Editing a minibinder against chromosomal protein MC1

The starting design is a 65-residue minibinder whose three helices meet chromosomal protein MC1, with the middle helix supplying most of the interface. All structures here, and the effect of every edit, come from computational prediction rather than measurement.

Target sequence: MATASGKKNFVLLKGNNDTPHVFSSRQPRGAALKAANKGHTNIRLRERGTNRVHVFTGKRERVSLPNNAPSWLAGKNNDGKVWKAVVSKKGVERL

Starting binder sequence: SLEELIDNMDMSESAEEMYERYMDDVYEQIREEVERRGATSPRERERIMRELLRELRDWLEEQQQ

In silico complex, binder last:
Amino acid sequence: MATASGKKNFVLLKGNNDTPHVFSSRQPRGAALKAANKGHTNIRLRERGTNRVHVFTGKRERVSLPNNAPSWLAGKNNDGKVWKAVVSKKGVERL
Amino acid sequence: SLEELIDNMDMSESAEEMYERYMDDVYEQIREEVERRGATSPRERERIMRELLRELRDWLEEQQQ
Repeated sequence: MATASGKKNFVLLKGNNDTPHVFSSRQPRGAALKAANKGHTNIRLRERGTNRVHVFTGKRERVSLPNNAPSWLAGKNNDGKVWKAVVSKKGVERL
Repeated sequence: SLEELIDNMDMSESAEEMYERYMDDVYEQIREEVERRGATSPRERERIMRELLRELRDWLEEQQQ
């Protein structure tokens, strides 16, 4: 179900079964980035209310922020780095 | 909640994707910065959170140039 901001809810699947993990985004790629940021690598996302499953692979990397980032964003991270999610679209499946 | 404030931020599509790449660090750092600034009430916590989110949004939009 879309929110007032146009965001949709995507349910992370294990195989073809819903898990409790739900990611909100305007696009499937955005939900996949959120899942990758949590450490998921095999990302299968079903748009709530549909049978359409968006499939991605994902990872997260430790990276440095650009110099013009807000000073508080890196915070007390040991090495001045933050996690950055990376995803690749594999396709769309139907349940 | 912080998630609701972020969800309602007015950002370009590309800036939102950039935010989504970094979101866990953003949440953690905002919580820590609000504590460091010493908010004394729920109203002050929200004011500080909104200020930090404005800085974040502006930075994210600059990255899309």

The binder spans two surfaces. The first half of helix 2, joined by D7 from helix 1, presents acidic side chains to a basic region that includes target K7, R26 and the helix running from R29 to K38. Later residues of helix 2 join helix 3 around target W72 and L73, while binder W59 lies against the neighbouring target loop, L65 to P70. This design is the current lead at the outset.

The first edit, M23S, is predicted to boost binding greatly. The methionine, in helix 2, rests against target K34 and N37. Serine gives up that packing, and the position instead makes a backbone hydrogen bond to N37. Farther away, binder W59 gains hydrogen bonds to the backbone of target N67 and N68. A small side chain may let helix 2 settle better against the target helix. This design becomes the current lead.

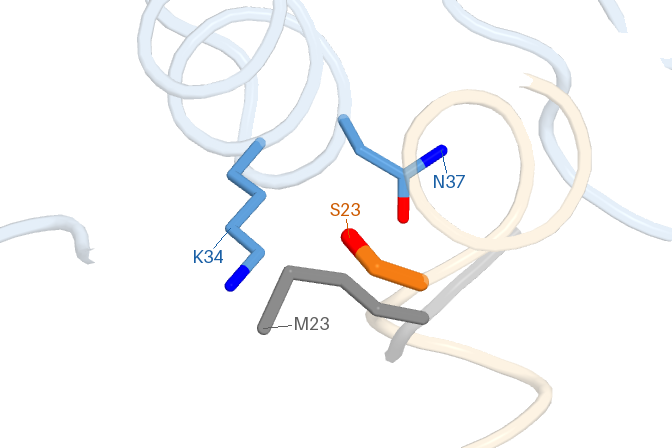
M23S beside target K34 and N37, with the old side chain in gray, the new one in orange and target residues in blue. Each close-up shows one of several predicted models, with close polar atoms joined by dashes; the text counts only contacts that most of the models share.

E16M/E20D is expected to hurt binding. Binder E16 forms salt bridges with target K7 and R26, whereas the uncharged methionine only grazes K7. The shorter aspartate at 20 still meets target G30, L33 and K34 but loses the hydrogen bond to S25. Either loss could matter, and neither edit is kept.

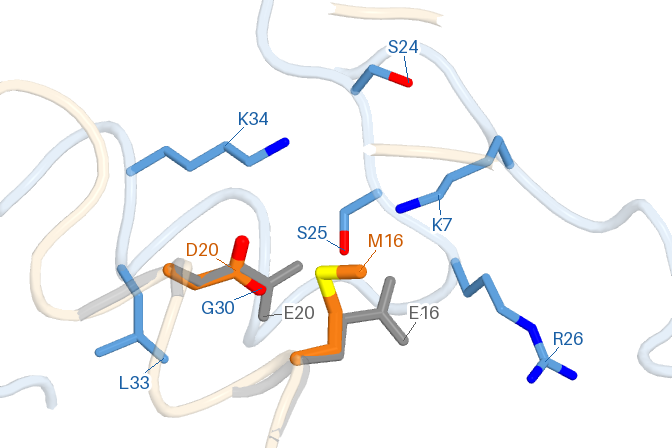
E16M and E20D with target K7, S25, R26, G30, L33 and K34.

With E20R/D25I, predicted binding diminishes sharply. The model cannot place this binder reliably, so only the old contacts offer clues. Arginine brings a positive charge to a site beside target K34, and isoleucine cannot reproduce an aspartate side chain's hydrogen bond to the backbone of target W83. The current lead stands.

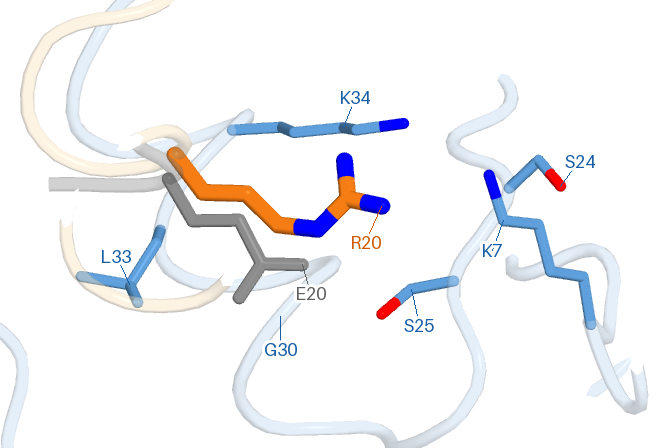
E20R with target K7, S25, G30, L33 and K34.

E20L/W59F is expected to hurt binding badly. Leucine keeps the packing on the target helix but has no polar group for target S25. In helix 3, phenylalanine still lies on the target loop, yet the smaller ring loses target L73 and the hydrogen bonds to the backbone of N67 and N68. Tryptophan's broad ring and donor nitrogen may both be useful, although this pair cannot separate the effects. Both edits are dropped.

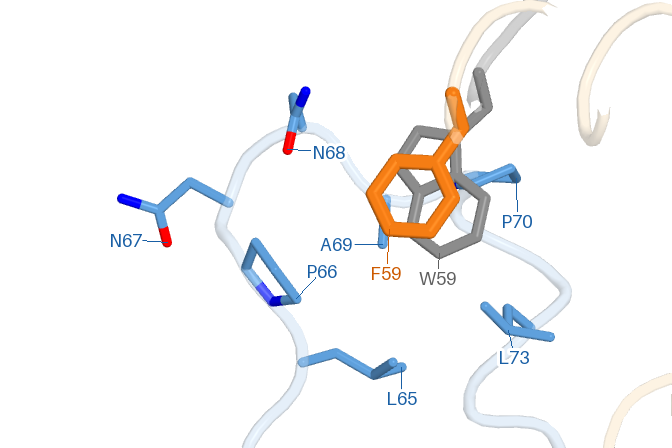
W59F against target L65 to P70 and L73.

For D7F/S23E, the prediction is greatly diminished binding. Phenylalanine still touches target K7 but forfeits the salt bridge. Glutamate at 23 leans on target K34 and loses the backbone hydrogen bond to N37, resembling the original methionine. That fits a preference for a small residue at 23, though the lost charge at 7 may also contribute. The design is set aside.

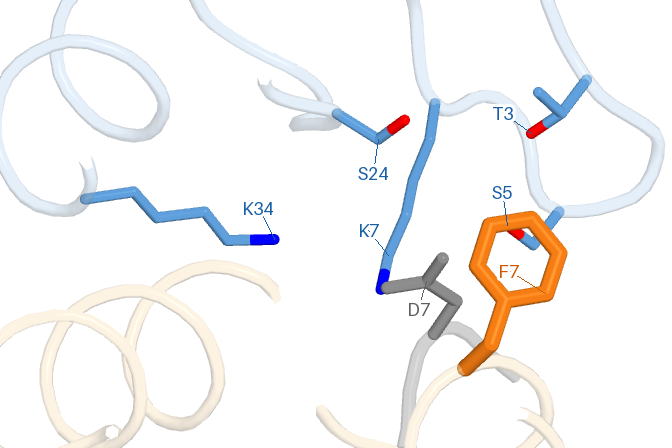
D7F near target S5, K7, S24 and K34.

D7E/V26I leaves predicted binding about the same. The longer glutamate forms salt bridges with both target K7 and K34, and isoleucine sits against target L73 as valine does. Each edit preserves the chemistry of its position, which may explain the tolerance. The current lead is unchanged.

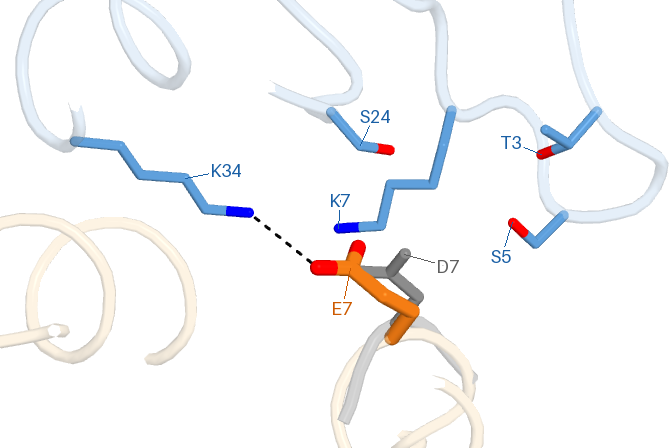
D7E near target S5, K7, S24 and K34.

L56K/Q63N, both in helix 3, is predicted to diminish binding severely. No dependable bound arrangement emerges. In the current lead, L56 lies against target W72 and Q63 hydrogen bonds to the backbone of target N67. Lysine may disturb a hydrophobic patch with its charge, and asparagine may be too short to reach the loop. Neither is retained.

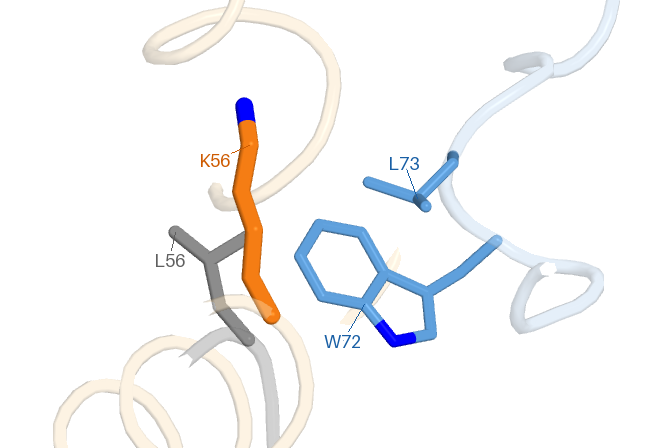
L56K beside target W72 and L73.

The single edit Q29N is expected to hurt binding. This helix 2 residue keeps its contact with target L73 and adds hydrogen bonds to the backbone of L73 and A74, while binder W59 loses its bond to the backbone of target N68. The contacts do not clearly explain the result, and they show that new hydrogen bonds need not improve a design. The current lead keeps Q29.

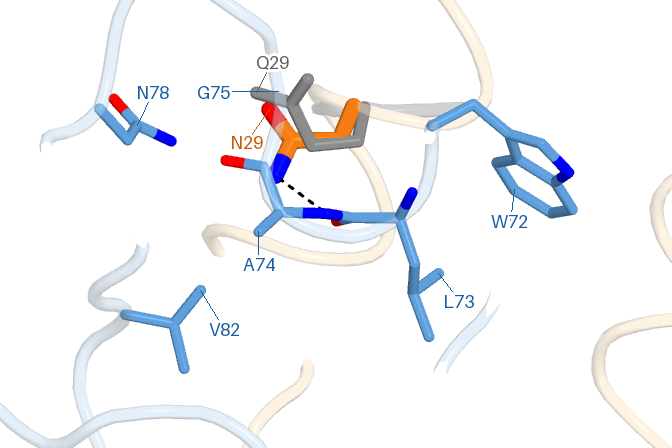
Q29N with target W72, L73, A74 and G75.

I6R/E20A diminishes predicted binding by a large margin. Binder I6, in helix 1, has no lasting contact with the target, but arginine there puts a positive charge near target K34, where repulsion is plausible. Alanine at 20 removes a negative charge from the same area and loses contact with target S25 and G30. The pair is discarded.

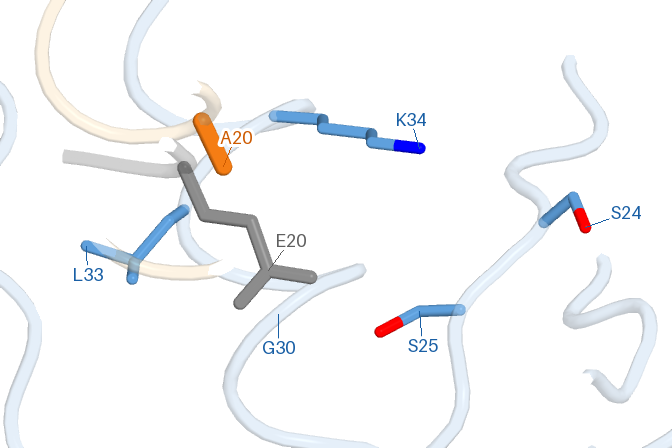
E20A, from the I6R/E20A design, with target S25, G30, L33 and K34.

E20A alone makes little difference to predicted binding. Alanine fits against target G30, L33 and K34, so the glutamate's hydrogen bond to S25 appears dispensable. This comparison implicates I6R, alone or in combination, in the preceding loss. It also cautions against blaming the missing S25 bond for the earlier results at binder position 20. The current lead retains E20.

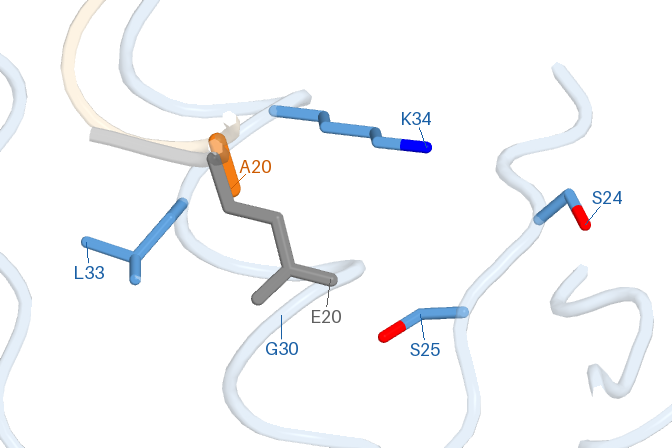
E20A alone with target S25, G30, L33 and K34.

R21Q/I30M is expected to help binding. Binder R21 sits uncomfortably near another positive charge, target R29. Neutral glutamine removes that pairing, keeps the packing on target L33 and the backbone hydrogen bonds with N37 and A85, and adds contact with K84. Methionine at 30 meets target W72, as isoleucine does. Relief of repulsion is a likely explanation, but the edits are not tested separately. Both enter the current lead, alongside M23S.

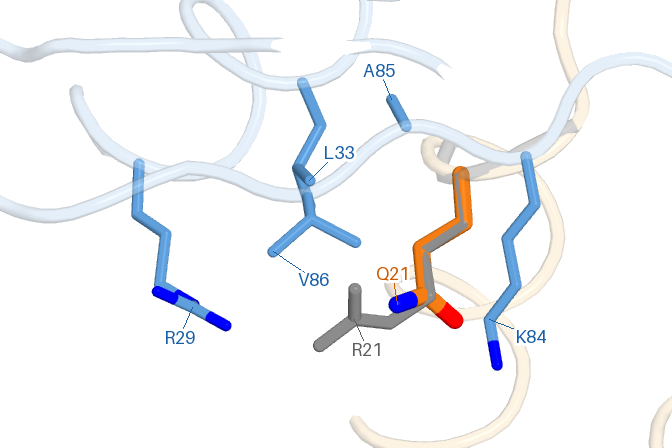
R21Q among target R29, L33, K84 and A85.

R37W has essentially no predicted effect on binding. The binder's arginine, late in helix 2, only brushes target W72, and tryptophan finds no consistent partner. A large aromatic ring seems to offer little at this edge of the interface, and the edit is left out.

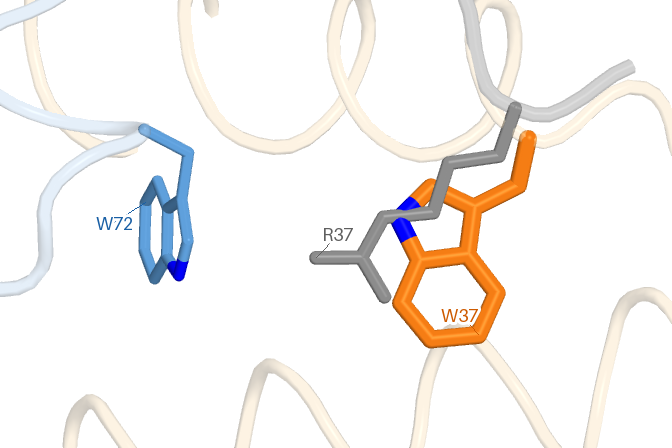
Binder edit R37W with target W72.

V26I/Q29A is predicted to boost binding. Isoleucine maintains the contact with target L73, while alanine at 29 touches target W72 and K76 as well as L73. Since V26I was neutral alongside D7E, alanine may be the larger contributor, though that comparison comes from a different background. Small and helix-favouring, it could allow a closer fit than the polar glutamine or asparagine. Both edits join the current lead.

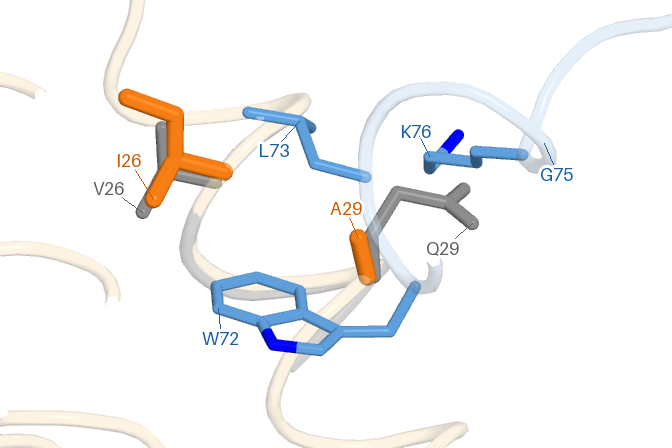
V26I and Q29A with target W72, L73, G75 and K76.

E20W/E62Q is expected to hurt binding. Tryptophan lies on target L33 and K34 but loses S25 and G30. Binder position 20 gains a backbone hydrogen bond to target N37, while binder Q21, S23 and D24 lose theirs, suggesting that the bulky ring shifts helix 2. Position 62 goes from no regular contact to a glancing one with target N68. The current lead stays as it is.

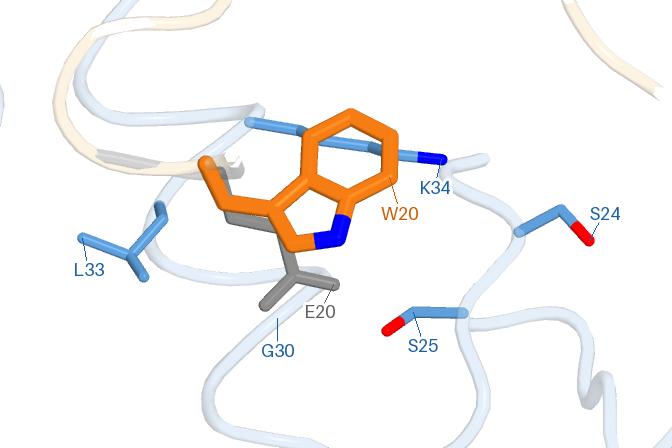
E20W with target S25, G30, L33 and K34.

With L56A, predicted binding holds steady. Alanine still touches target W72, so the full leucine side chain appears unnecessary. If position 56 contributed to the loss with L56K/Q63N, lysine's charge or length is a likelier cause than the absence of leucine. The edit is not carried forward.

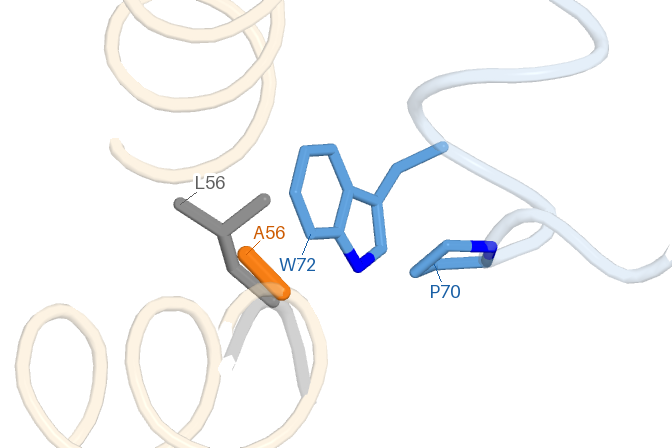
L56A beside target P70 and W72.

E17D/Q21N is predicted to diminish binding greatly. Each edit shortens a side chain by one carbon while keeping its functional group. Aspartate at 17 loses both the salt bridge to target R29 and the packing on L33. Asparagine at 21 keeps its backbone hydrogen bonds and its contact with target K84, but also lets go of L33. Reach seems to matter here as well as chemistry, and the longer residues stay.

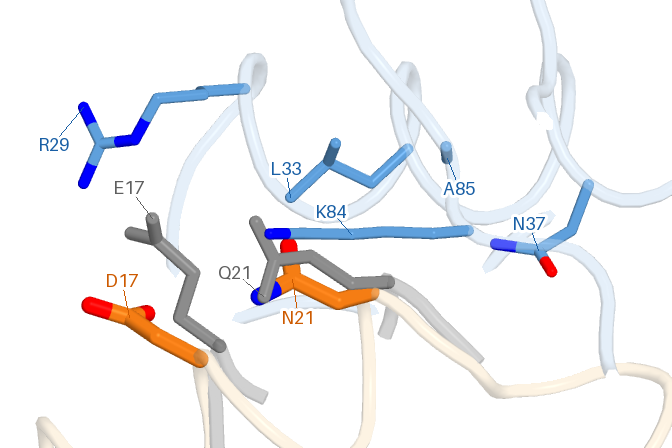
E17D and Q21N with target R29, L33, N37, K84 and A85.

D7E/D24N is expected neither to help nor to hurt appreciably. In the current lead, D7 pairs with target K34, and glutamate reaches target K7 too. Asparagine at 24 gives up the salt bridge to target K38 but rests on N37 and hydrogen bonds to its backbone. The changes may offset each other, or both may be minor. Neither is adopted.

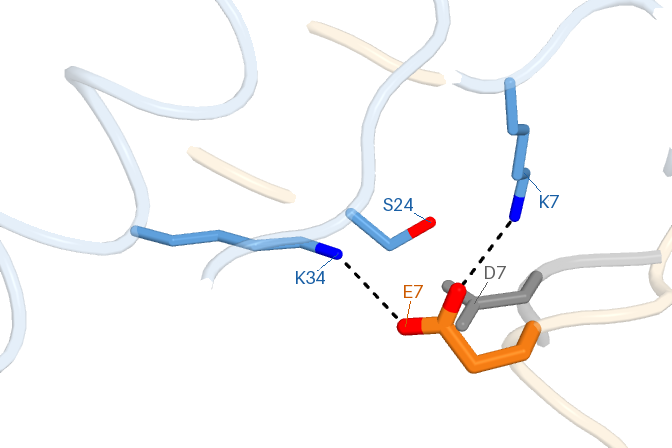
D7E, from the D7E/D24N design, with target K7, S24 and K34.

The best design overall carries R21Q/M23S/V26I/Q29A/I30M. Its interface is modelled with confidence, and it is predicted to bind far better than the starting design.

Final binder sequence: SLEELIDNMDMSESAEEMYEQYSDDIYEAMREEVERRGATSPRERERIMRELLRELRDWLEEQQQ

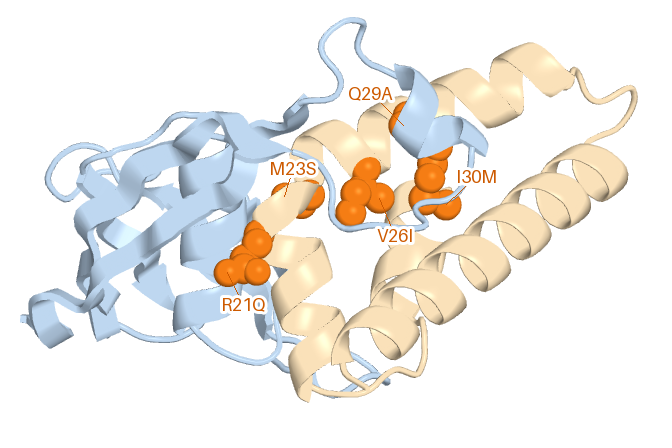
The final complex, with the target in pale blue, the binder in pale orange and side chains that differ from the start as orange spheres.

Against the basic region of MC1, the predictions favour acidic side chains with enough reach: binder E16 for target K7 and R26, binder E17 for target R29, and either aspartate or glutamate at binder position 7. Beside the target helix they favour neutral glutamine at 21 and, most clearly, a small serine at 23. Binder position 20 accepts glutamate or alanine, and D25 supplies polar contacts to target K76, N77 and W83.

Around target W72 and L73, the favoured binder surface is largely nonpolar, with I26, A29, M30 and leucine or alanine at 56, while W59 covers the adjoining target loop. Much of the evidence comes from paired edits, so individual preferences remain tentative. On that evidence, the predictions favour binders that avoid positive charge near target R29 and K34, bulk at binder positions 20 and 23, shortened side chains at 17 and 21, asparagine at 29, lysine at 56 and a smaller ring at 59.